Scientist: The target is the TnpV protein from Erysipelotrichaceae, possibly just one domain of it, and the binder is a nanobody.

Target sequence: MTTSYERIGDYNIPVLRLKEQNEYELGFFGRRYKDYLKEKHKIFYYNLLTKQELFLQIKLVEEEANKLYEIMIESFKKQANVDEKLKADDPIMWVKLVNNIKNRAREIVLDQVIYH

Starting nanobody: QVQLVESGGGSVQAGGSLRLSCAASGTILSDRVAGWFRQAPGKEREGVAALYSEYNITYYADSVKGRFTVSLDNAKNTVYLQMNSLKPEDTALYYCAAAQRFFGFFSFRKRYYYWGQGTQVTVSA

The predicted pose of the binder on its target:
Amino acid sequence: MTTSYERIGDYNIPVLRLKEQNEYELGFFGRRYKDYLKEKHKIFYYNLLTKQELFLQIKLVEEEANKLYEIMIESFKKQANVDEKLKADDPIMWVKLVNNIKNRAREIVLDQVIYH
Amino acid sequence: QVQLVESGGGSVQAGGSLRLSCAASGTILSDRVAGWFRQAPGKEREGVAALYSEYNITYYADSVKGRFTVSLDNAKNTVYLQMNSLKPEDTALYYCAAAQRFFGFFSFRKRYYYWGQGTQVTVSA
Repeated sequence: MTTSYERIGDYNIPVLRLKEQNEYELGFFGRRYKDYLKEKHKIFYYNLLTKQELFLQIKLVEEEANKLYEIMIESFKKQANVDEKLKADDPIMWVKLVNNIKNRAREIVLDQVIYH
Repeated sequence: QVQLVESGGGSVQAGGSLRLSCAASGTILSDRVAGWFRQAPGKEREGVAALYSEYNITYYADSVKGRFTVSLDNAKNTVYLQMNSLKPEDTALYYCAAAQRFFGFFSFRKRYYYWGQGTQVTVSA
């Protein structure tokens, strides 16, 4: 096998790595997207599967979801003044606020990126 | 019918500033992801900045962070790109774009439904 790279959107991805890396490398958003496609877009799902492009499509969507998630976490922390000073002054409150921010961001990313 | 009309392009020396405007009709930009893309000759179109107004989120390409600022005037239904500390590598045709979802910005997938015709920015050394 030869190792080559392919530019997909903003990514340079090794072609061999994509074909050999199945569901074991999917994170939260990748697994949700795969399940969503299989449930709600079966024709699209199986067309990608038969073309051996399913994992690539899922990884691209997962990378987009992860980028948006991290951007939203940082923005929501700034808006709520959730920072290292708060963590030092009131760590219990810091944990509660961070968990709420993560939950909110996850729901938005699912709605905006995954369930479409 | 949706129209996006860019303005404010021109020629400037390195270190200078320009402010691009994108006025929209037929849609409300605050209900959408609005952003700026650019394309230099012989290169692919790339995302520069985006504003996700519903969630008060901005995104910038690494090459423009700290120098460019995207903003929206709801009353004028206009998105702006303030470009400071301009460099010759910022020379490109700049496009305004709008989408319903953020998803299309990073991958340039078929989620961006509306585009302007572009405004030229030229930065001389």

Which site does it cover?

Colleague: A largely helical surface, where the target's hydrophobic Leu68, Ile71, Met72, Ile108 and Val113 lie alongside its polar Glu64, Lys67, Gln112 and His116. The nanobody reaches it with CDR2 and CDR3. Numbering runs sequentially along each chain, following no antibody scheme. All structures and binding effects here are computed predictions, not laboratory measurements.

Scientist: In CDR3, Phe103 rests on target Val113, and Phe106 on target Glu64, Lys67 and Ile71. Are p.Phe103Pro and p.Phe106Gly together likely to hurt the interaction?

Colleague: No, predicted binding stays about the same, so the start remains the current lead. Neither new residue keeps a steady contact, but binder Tyr55 gains target Phe76, and the backbones of binder Tyr55 and Asn56 hydrogen-bond to target Gln79 and Ser75, respectively. Gains in CDR2 may offset losses in CDR3.

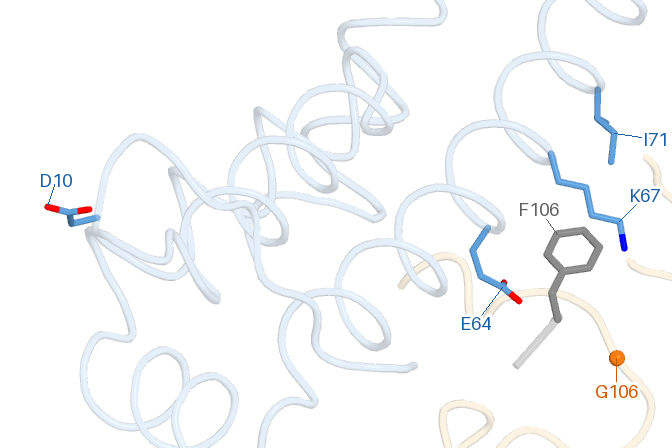
The p.Phe106Gly site, with the old residue gray, the new one orange, and target Asp10, Glu64, Lys67 and Ile71 blue. These views use one predicted model apiece and draw its polar contacts as dashes; the text goes by what most predictions agree on, which may be fewer bonds.

Scientist: In CDR2, Tyr52 touches target Met72 and hydrogen-bonds to Gln112, Tyr55 covers target Met72 and Ile108, and Asn56 grazes target Ser75 and Gln79. CDR3's Arg101 hydrogen-bonds to target His116. Does binding survive p.Tyr52His, p.Tyr55Arg, p.Asn56Lys and p.Arg101Val intact?

Colleague: No, it is predicted to weaken, and no reliable pose emerges. Trading tyrosines for more polar groups may suit the hydrophobic patch poorly, but no single mutation can be blamed.

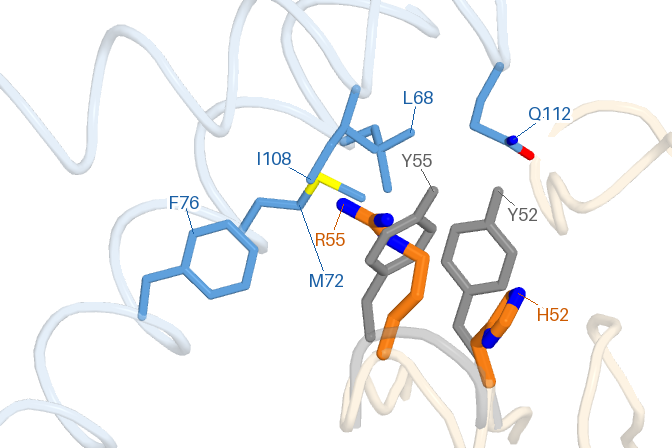
The p.Tyr55Arg and p.Tyr52His mutations, overlaid on the earlier pose, with target Leu68, Met72, Phe76, Ile108 and Gln112.

Scientist: Next come p.Tyr55Met, p.Asn56Leu, p.Phe103Leu and p.Ser107Gly. These replace the rings on target Met72, Ile108 and Val113, the lightly touching asparagine, and a CDR3 serine against target Glu64. Might this variant bind more poorly?

Colleague: Yes, poorer binding is expected. Its placement is uncertain, so contacts cannot explain the loss, though hydrophobicity alone seems insufficient.

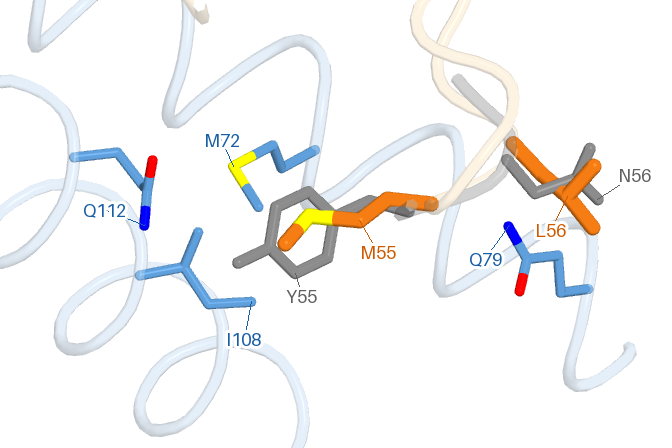
The p.Tyr55Met and p.Asn56Leu mutations with target Met72, Gln79, Ile108 and Gln112.

Scientist: How should p.Tyr55Trp alone, enlarging the ring over target Met72 and Ile108, rank against the current lead?

Colleague: Level with it in predicted binding, so it is not kept. A larger aromatic seems tolerated, although there is no dependable pose to show how.

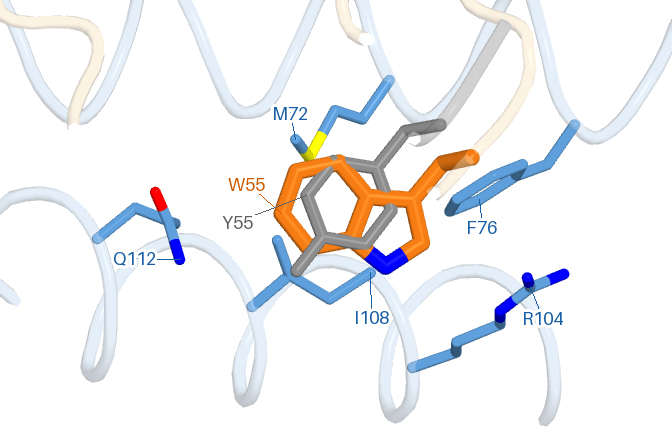
The p.Tyr55Trp mutation with target Met72, Phe76, Arg104, Ile108 and Gln112.

Scientist: Binder Tyr52 and Ile57 both lean on target Met72, whereas binder Asn56 makes little contact and CDR3's Arg109 none that lasts. Are p.Tyr52Asn, p.Asn56Ser, p.Ile57Gln and p.Arg109Glu likely to hurt?

Colleague: Yes, the prediction is weaker binding, with no trustworthy pose. Polar amides may cover the target's methionine less well, though the charge reversal could also matter.

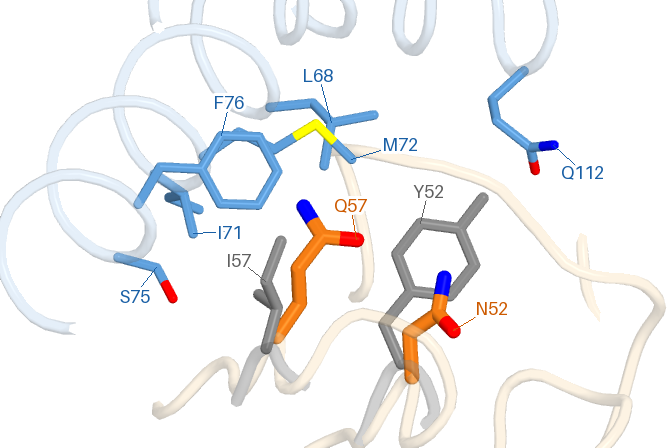
The p.Ile57Gln and p.Tyr52Asn mutations, overlaid on the earlier pose, with target Leu68, Ile71, Met72 and Gln112.

Scientist: Does binding survive p.Arg101Gln, which replaces the arginine hydrogen-bonded to target His116?

Colleague: Yes, modelled binding is about unchanged, and the current lead stays. The new contacts are uncertain, but the positive charge appears dispensable.

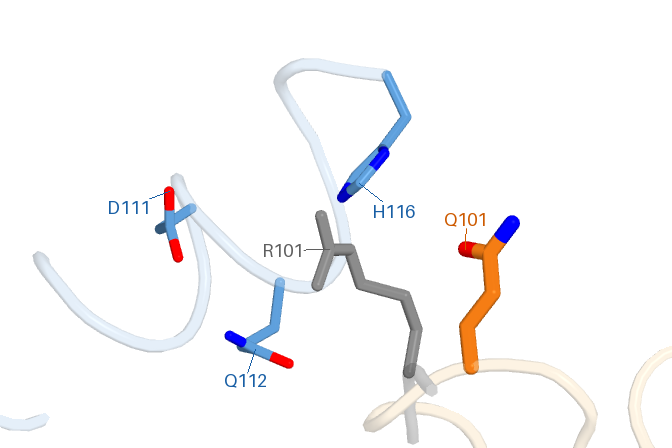
The p.Arg101Gln mutation with target Asp111, Gln112 and His116.

Scientist: Might p.Phe103Pro alone, taking the ring off target Val113, give poorer binding?

Colleague: No, it is predicted to bind better and becomes the current lead. The proline has no steady contact, and binder Phe106 leaves target Lys67, but CDR2 again gains target Phe76, Gln79 and Ser75. Proline restricts the backbone and may shape CDR3 so that CDR2 seats better. By comparison, p.Phe106Gly apparently cancels this benefit in the earlier pair.

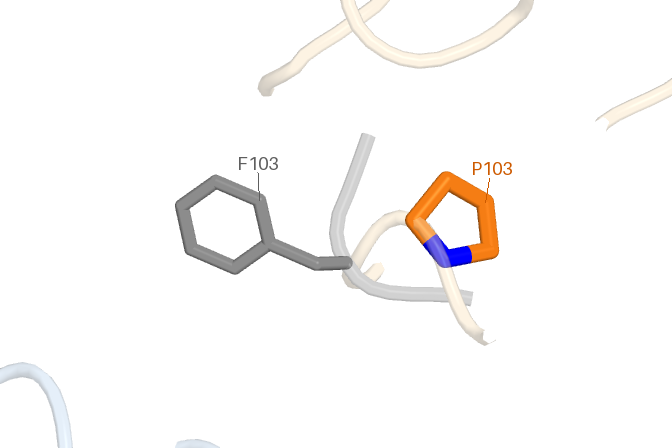
The p.Phe103Pro mutation, with the old binder overlaid on the new pose and no target residue close enough to draw.

Scientist: Now binder Tyr52 meets target Met72 and Gln112, binder Asn56 bonds through its backbone to target Ser75, and binder Ile57 touches target Ile71 and Met72. CDR3's Phe102 lies on target Leu68 and Val113, its backbone bonded to Gln112. How should p.Tyr52Leu, p.Asn56Asp, p.Ile57Val and p.Phe102Tyr rank?

Colleague: Far above the current lead in predicted binding, so all four carry forward. Binder Tyr102 keeps those contacts and adds a hydrogen bond to target Glu64. Binder Val57 fits against target Met72, Ser75 and Phe76, binder Asp56 bonds through its backbone to target Gln79, and binder Leu52 only brushes the surface. A ring with a hydroxyl plausibly suits a hydrophobic patch beside a carboxylate, but no mutation's share is isolated.

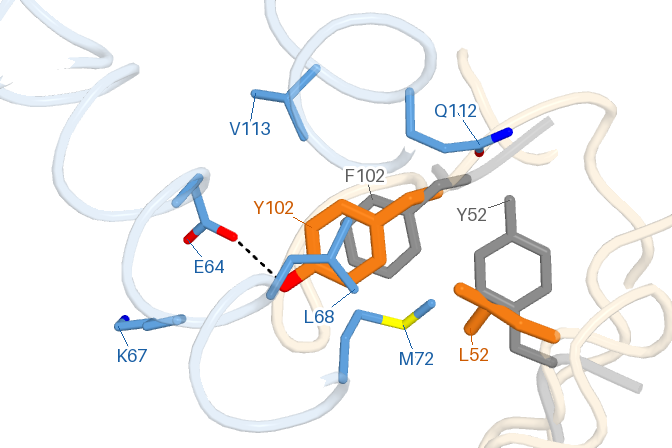
The p.Phe102Tyr and p.Tyr52Leu mutations with target Glu64, Leu68, Met72, Gln112 and Val113.

Scientist: Ile28, in CDR1, has no lasting target contact. Is p.Ile28Thr likely to hurt?

Colleague: No, the computed interaction stays much the same, and the mutation is not kept. Threonine also makes no steady contact, which probably explains why.

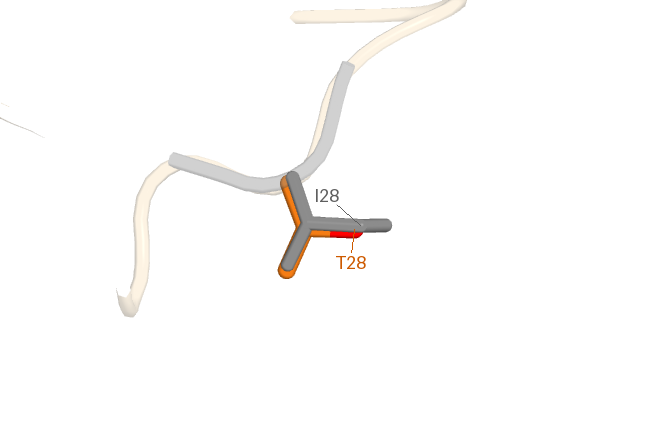
The p.Ile28Thr mutation, with no target residue close enough to draw.

Scientist: Binder Tyr55 covers target Met72, Phe76 and Ile108, with a backbone bond to Gln79, while binder Thr58 skims target Ile71. Does binding survive p.Tyr55Trp with p.Thr58Ala?

Colleague: Yes, and it is predicted to improve, making this the current lead. Tryptophan keeps the tyrosine's contacts and reaches target Gln112, while alanine still only skims Ile71. The broader ring may fill the patch better. Since it is neutral alone in the starting design, any benefit may depend on the intervening mutations or on the alanine.

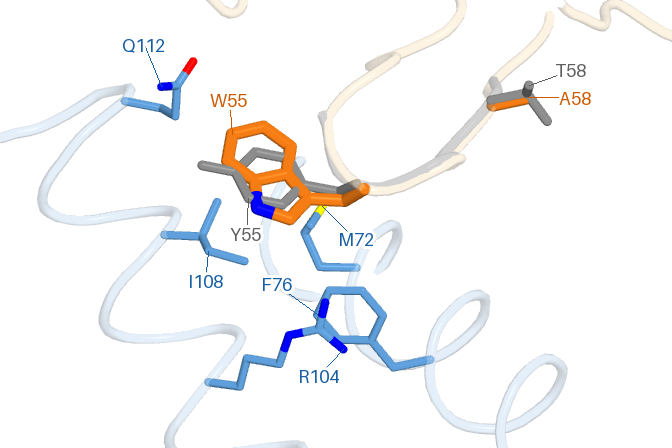
The p.Tyr55Trp and p.Thr58Ala mutations with target Met72, Phe76, Arg104, Ile108 and Gln112.

Scientist: Besides that tryptophan, binder Tyr59 rests on target Ile71, binder Arg101 rests on target His116, and binder Gly104 grazes target Glu64. How should p.Trp55Tyr, p.Tyr59Arg, p.Arg101Ile and p.Gly104Arg rank?

Colleague: Far below the current lead in predicted binding, with a shifted pose. Binder Arg59 forms a salt bridge with target Glu64 but sits near the like-charged Lys67, and binder Arg104 reaches target Tyr33 and Val61. The isoleucine keeps target His116, while the restored tyrosine loses target Gln112. Binder Tyr102 and Phe105 both lose hydrogen bonds to target Glu64. The arginines may disrupt that network, so a new salt bridge need not mean a net gain.

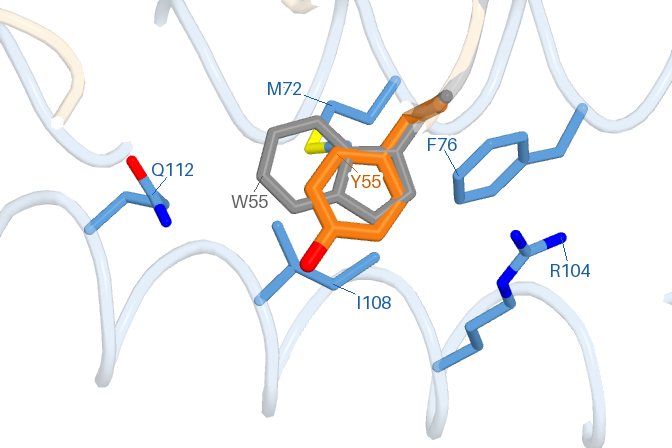
The p.Trp55Tyr mutation with target Met72, Phe76, Arg104, Ile108 and Gln112.

Scientist: In the current lead, binder Phe106 no longer holds a steady target contact. Might p.Phe106His bind more poorly?

Colleague: Yes, poorer binding is expected. The histidine only brushes target Leu60 and Glu64, but the pose moves. Despite some new packing elsewhere, CDR2 loses the Asp56 hydrogen bond to target Gln79 and the Val57 contact with target Ser75, and binder Phe105 leaves target Lys67. Phenylalanine may support the loop's shape, which would also fit the apparent cost of glycine here.

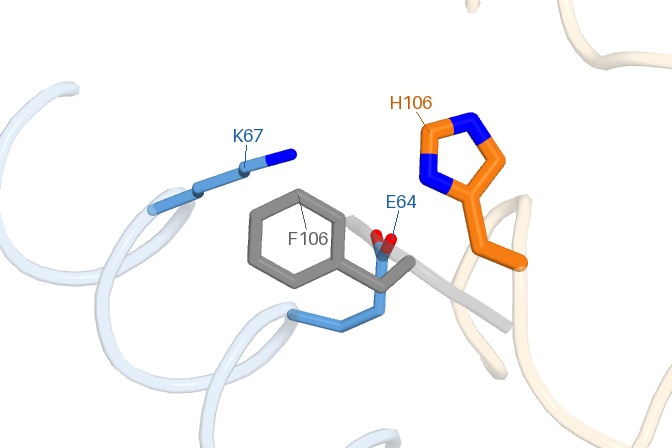
The p.Phe106His mutation, with the old binder overlaid on the new pose, beside target Glu64 and Lys67.

Scientist: Binder Tyr102 hydrogen-bonds to target Glu64 and covers Leu68 and Val113. Is p.Tyr102Trp likely to hurt?

Colleague: No, predicted binding is similar, and tyrosine stays. Tryptophan loses that bond but lies against target Glu64, Leu68, Gln112 and Val113, keeping the backbone bond to Gln112. Binder Phe105 also gains packing, so extra surface may compensate for the missing hydroxyl.

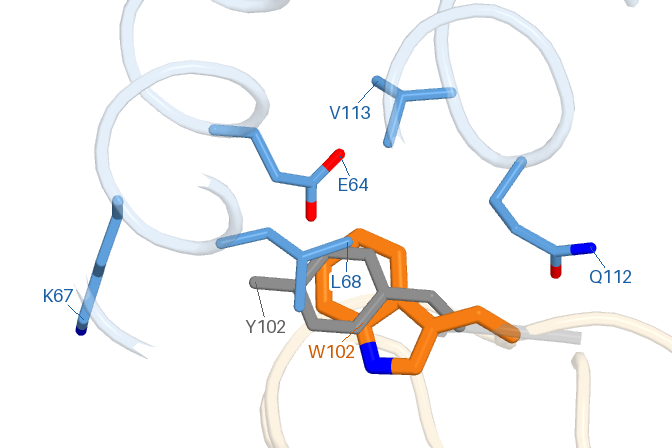
The p.Tyr102Trp mutation with target Glu64, Lys67, Leu68, Gln112 and Val113.

Scientist: CDR3's Lys110 has no stable partner on the target. Does binding survive p.Lys110Arg intact?

Colleague: Yes, intact in the prediction, though it does not displace the current lead. Arginine keeps the charge and just reaches target His116, probably too lightly to matter.

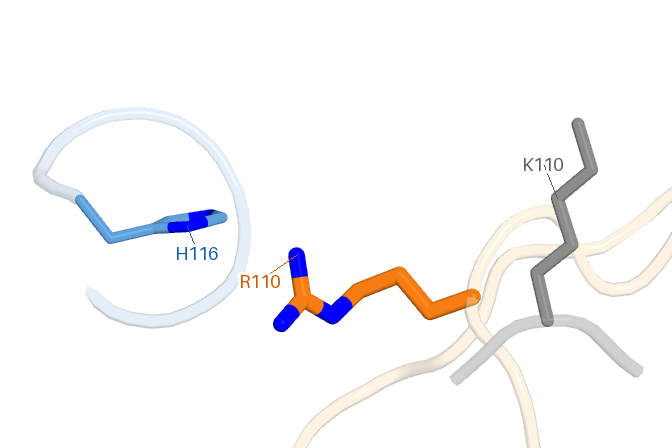
The p.Lys110Arg mutation with target His116.

Scientist: Neither Glu54 in CDR2 nor Ser107 in CDR3 now touches the target consistently. Might p.Glu54Lys with p.Ser107Asp bind more poorly?

Colleague: No, similar binding is expected, and neither is kept. Both new residues remain unengaged, so their charges probably matter little.

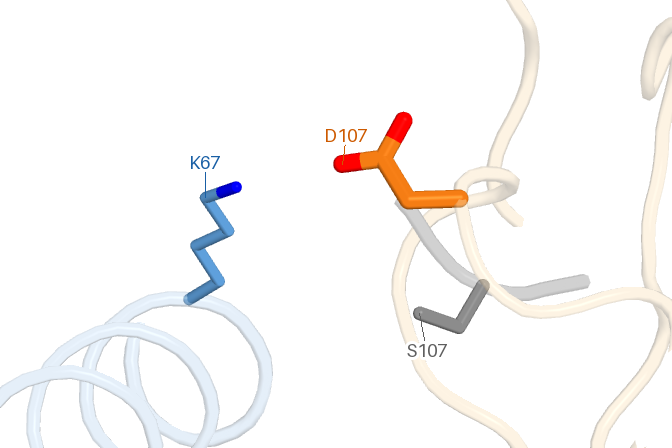
The p.Ser107Asp mutation with target Lys67.

Scientist: Binder Trp55 spans the patch around target Met72. Binder Phe105 lies on target Lys67 and Ile71, its backbone bonded to Glu64, while its neighbours Gly104 and Phe106 make little or no contact. How should p.Trp55Gln, p.Gly104Arg, p.Phe105Gln and p.Phe106His rank?

Colleague: Far below the current lead in predicted binding, with no convincing pose. Stripping aromatic surface from both loops probably contributes. However, p.Phe106His is unfavorable even alone, and the other effects cannot be separated.

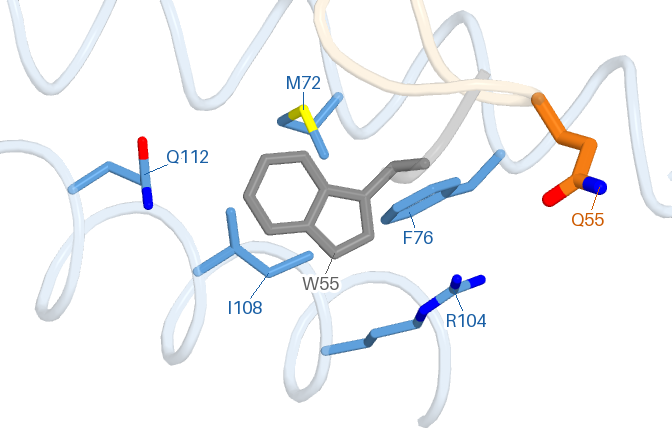
The p.Trp55Gln mutation, overlaid on the earlier pose, with target Met72, Phe76, Arg104, Ile108 and Gln112.

Scientist: Binder Arg101 still rests against target His116. Is p.Arg101Lys likely to hurt?

Colleague: No, modelled binding is about equal, so arginine stays. Lysine instead touches target Gln112 and hydrogen-bonds to the backbone of target Asp111, apparently an even trade.

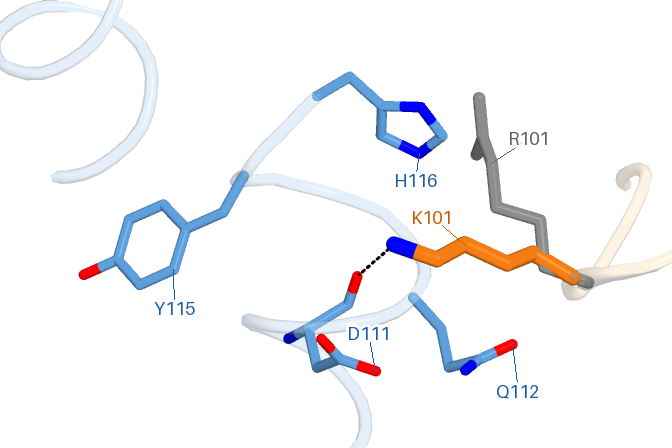
The p.Arg101Lys mutation with target Asp111, Gln112, Tyr115 and His116.

Scientist: Which design comes out best overall?

Colleague: The one carrying p.Tyr52Leu, p.Tyr55Trp, p.Asn56Asp, p.Ile57Val, p.Thr58Ala, p.Phe102Tyr and p.Phe103Pro. It is predicted to bind far better than the start, with a confidently modelled interface.

Final nanobody: QVQLVESGGGSVQAGGSLRLSCAASGTILSDRVAGWFRQAPGKEREGVAALLSEWDVAYYADSVKGRFTVSLDNAKNTVYLQMNSLKPEDTALYYCAAAQRYPGFFSFRKRYYYWGQGTQVTVSA

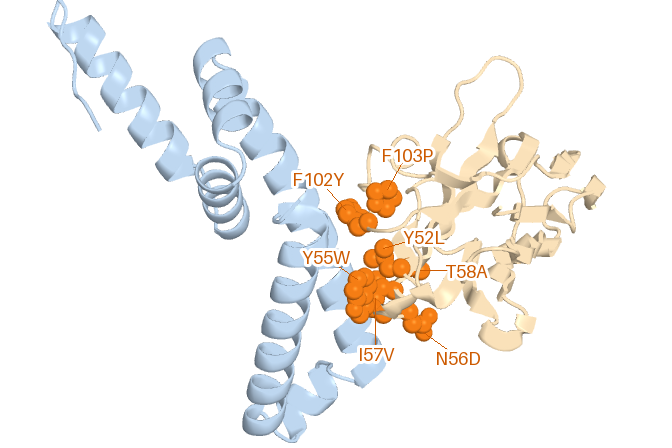
The whole final complex, with the target pale blue, the binder pale orange, and side chains that differ from the start as orange spheres.

Scientist: So what does this target want from a binder?

Colleague: The predictions favor hydrophobic cover of its helices, supported by backbone hydrogen bonds. In CDR2, that means a large aromatic at 55 over target Met72, Phe76 and Ile108, a compact hydrophobic residue at 57, and backbone bonds from 55 and 56 to target Gln79. Binder Tyr59 covers target Ile71.

In CDR3, they favor tyrosine or tryptophan at 102 over target Leu68 and Val113, and phenylalanine at 105 against target Lys67 and Ile71. Binder Pro103 and Phe106 seem to help indirectly, perhaps through loop shape, while position 101 tolerates several long polar side chains.

They disfavor histidine at binder position 106, combinations that swap contacting aromatics for polar residues, and combinations that place arginine at 59 or 104, near target Glu64. Those last two cautions rest on grouped mutations, so they are less certain for any single position.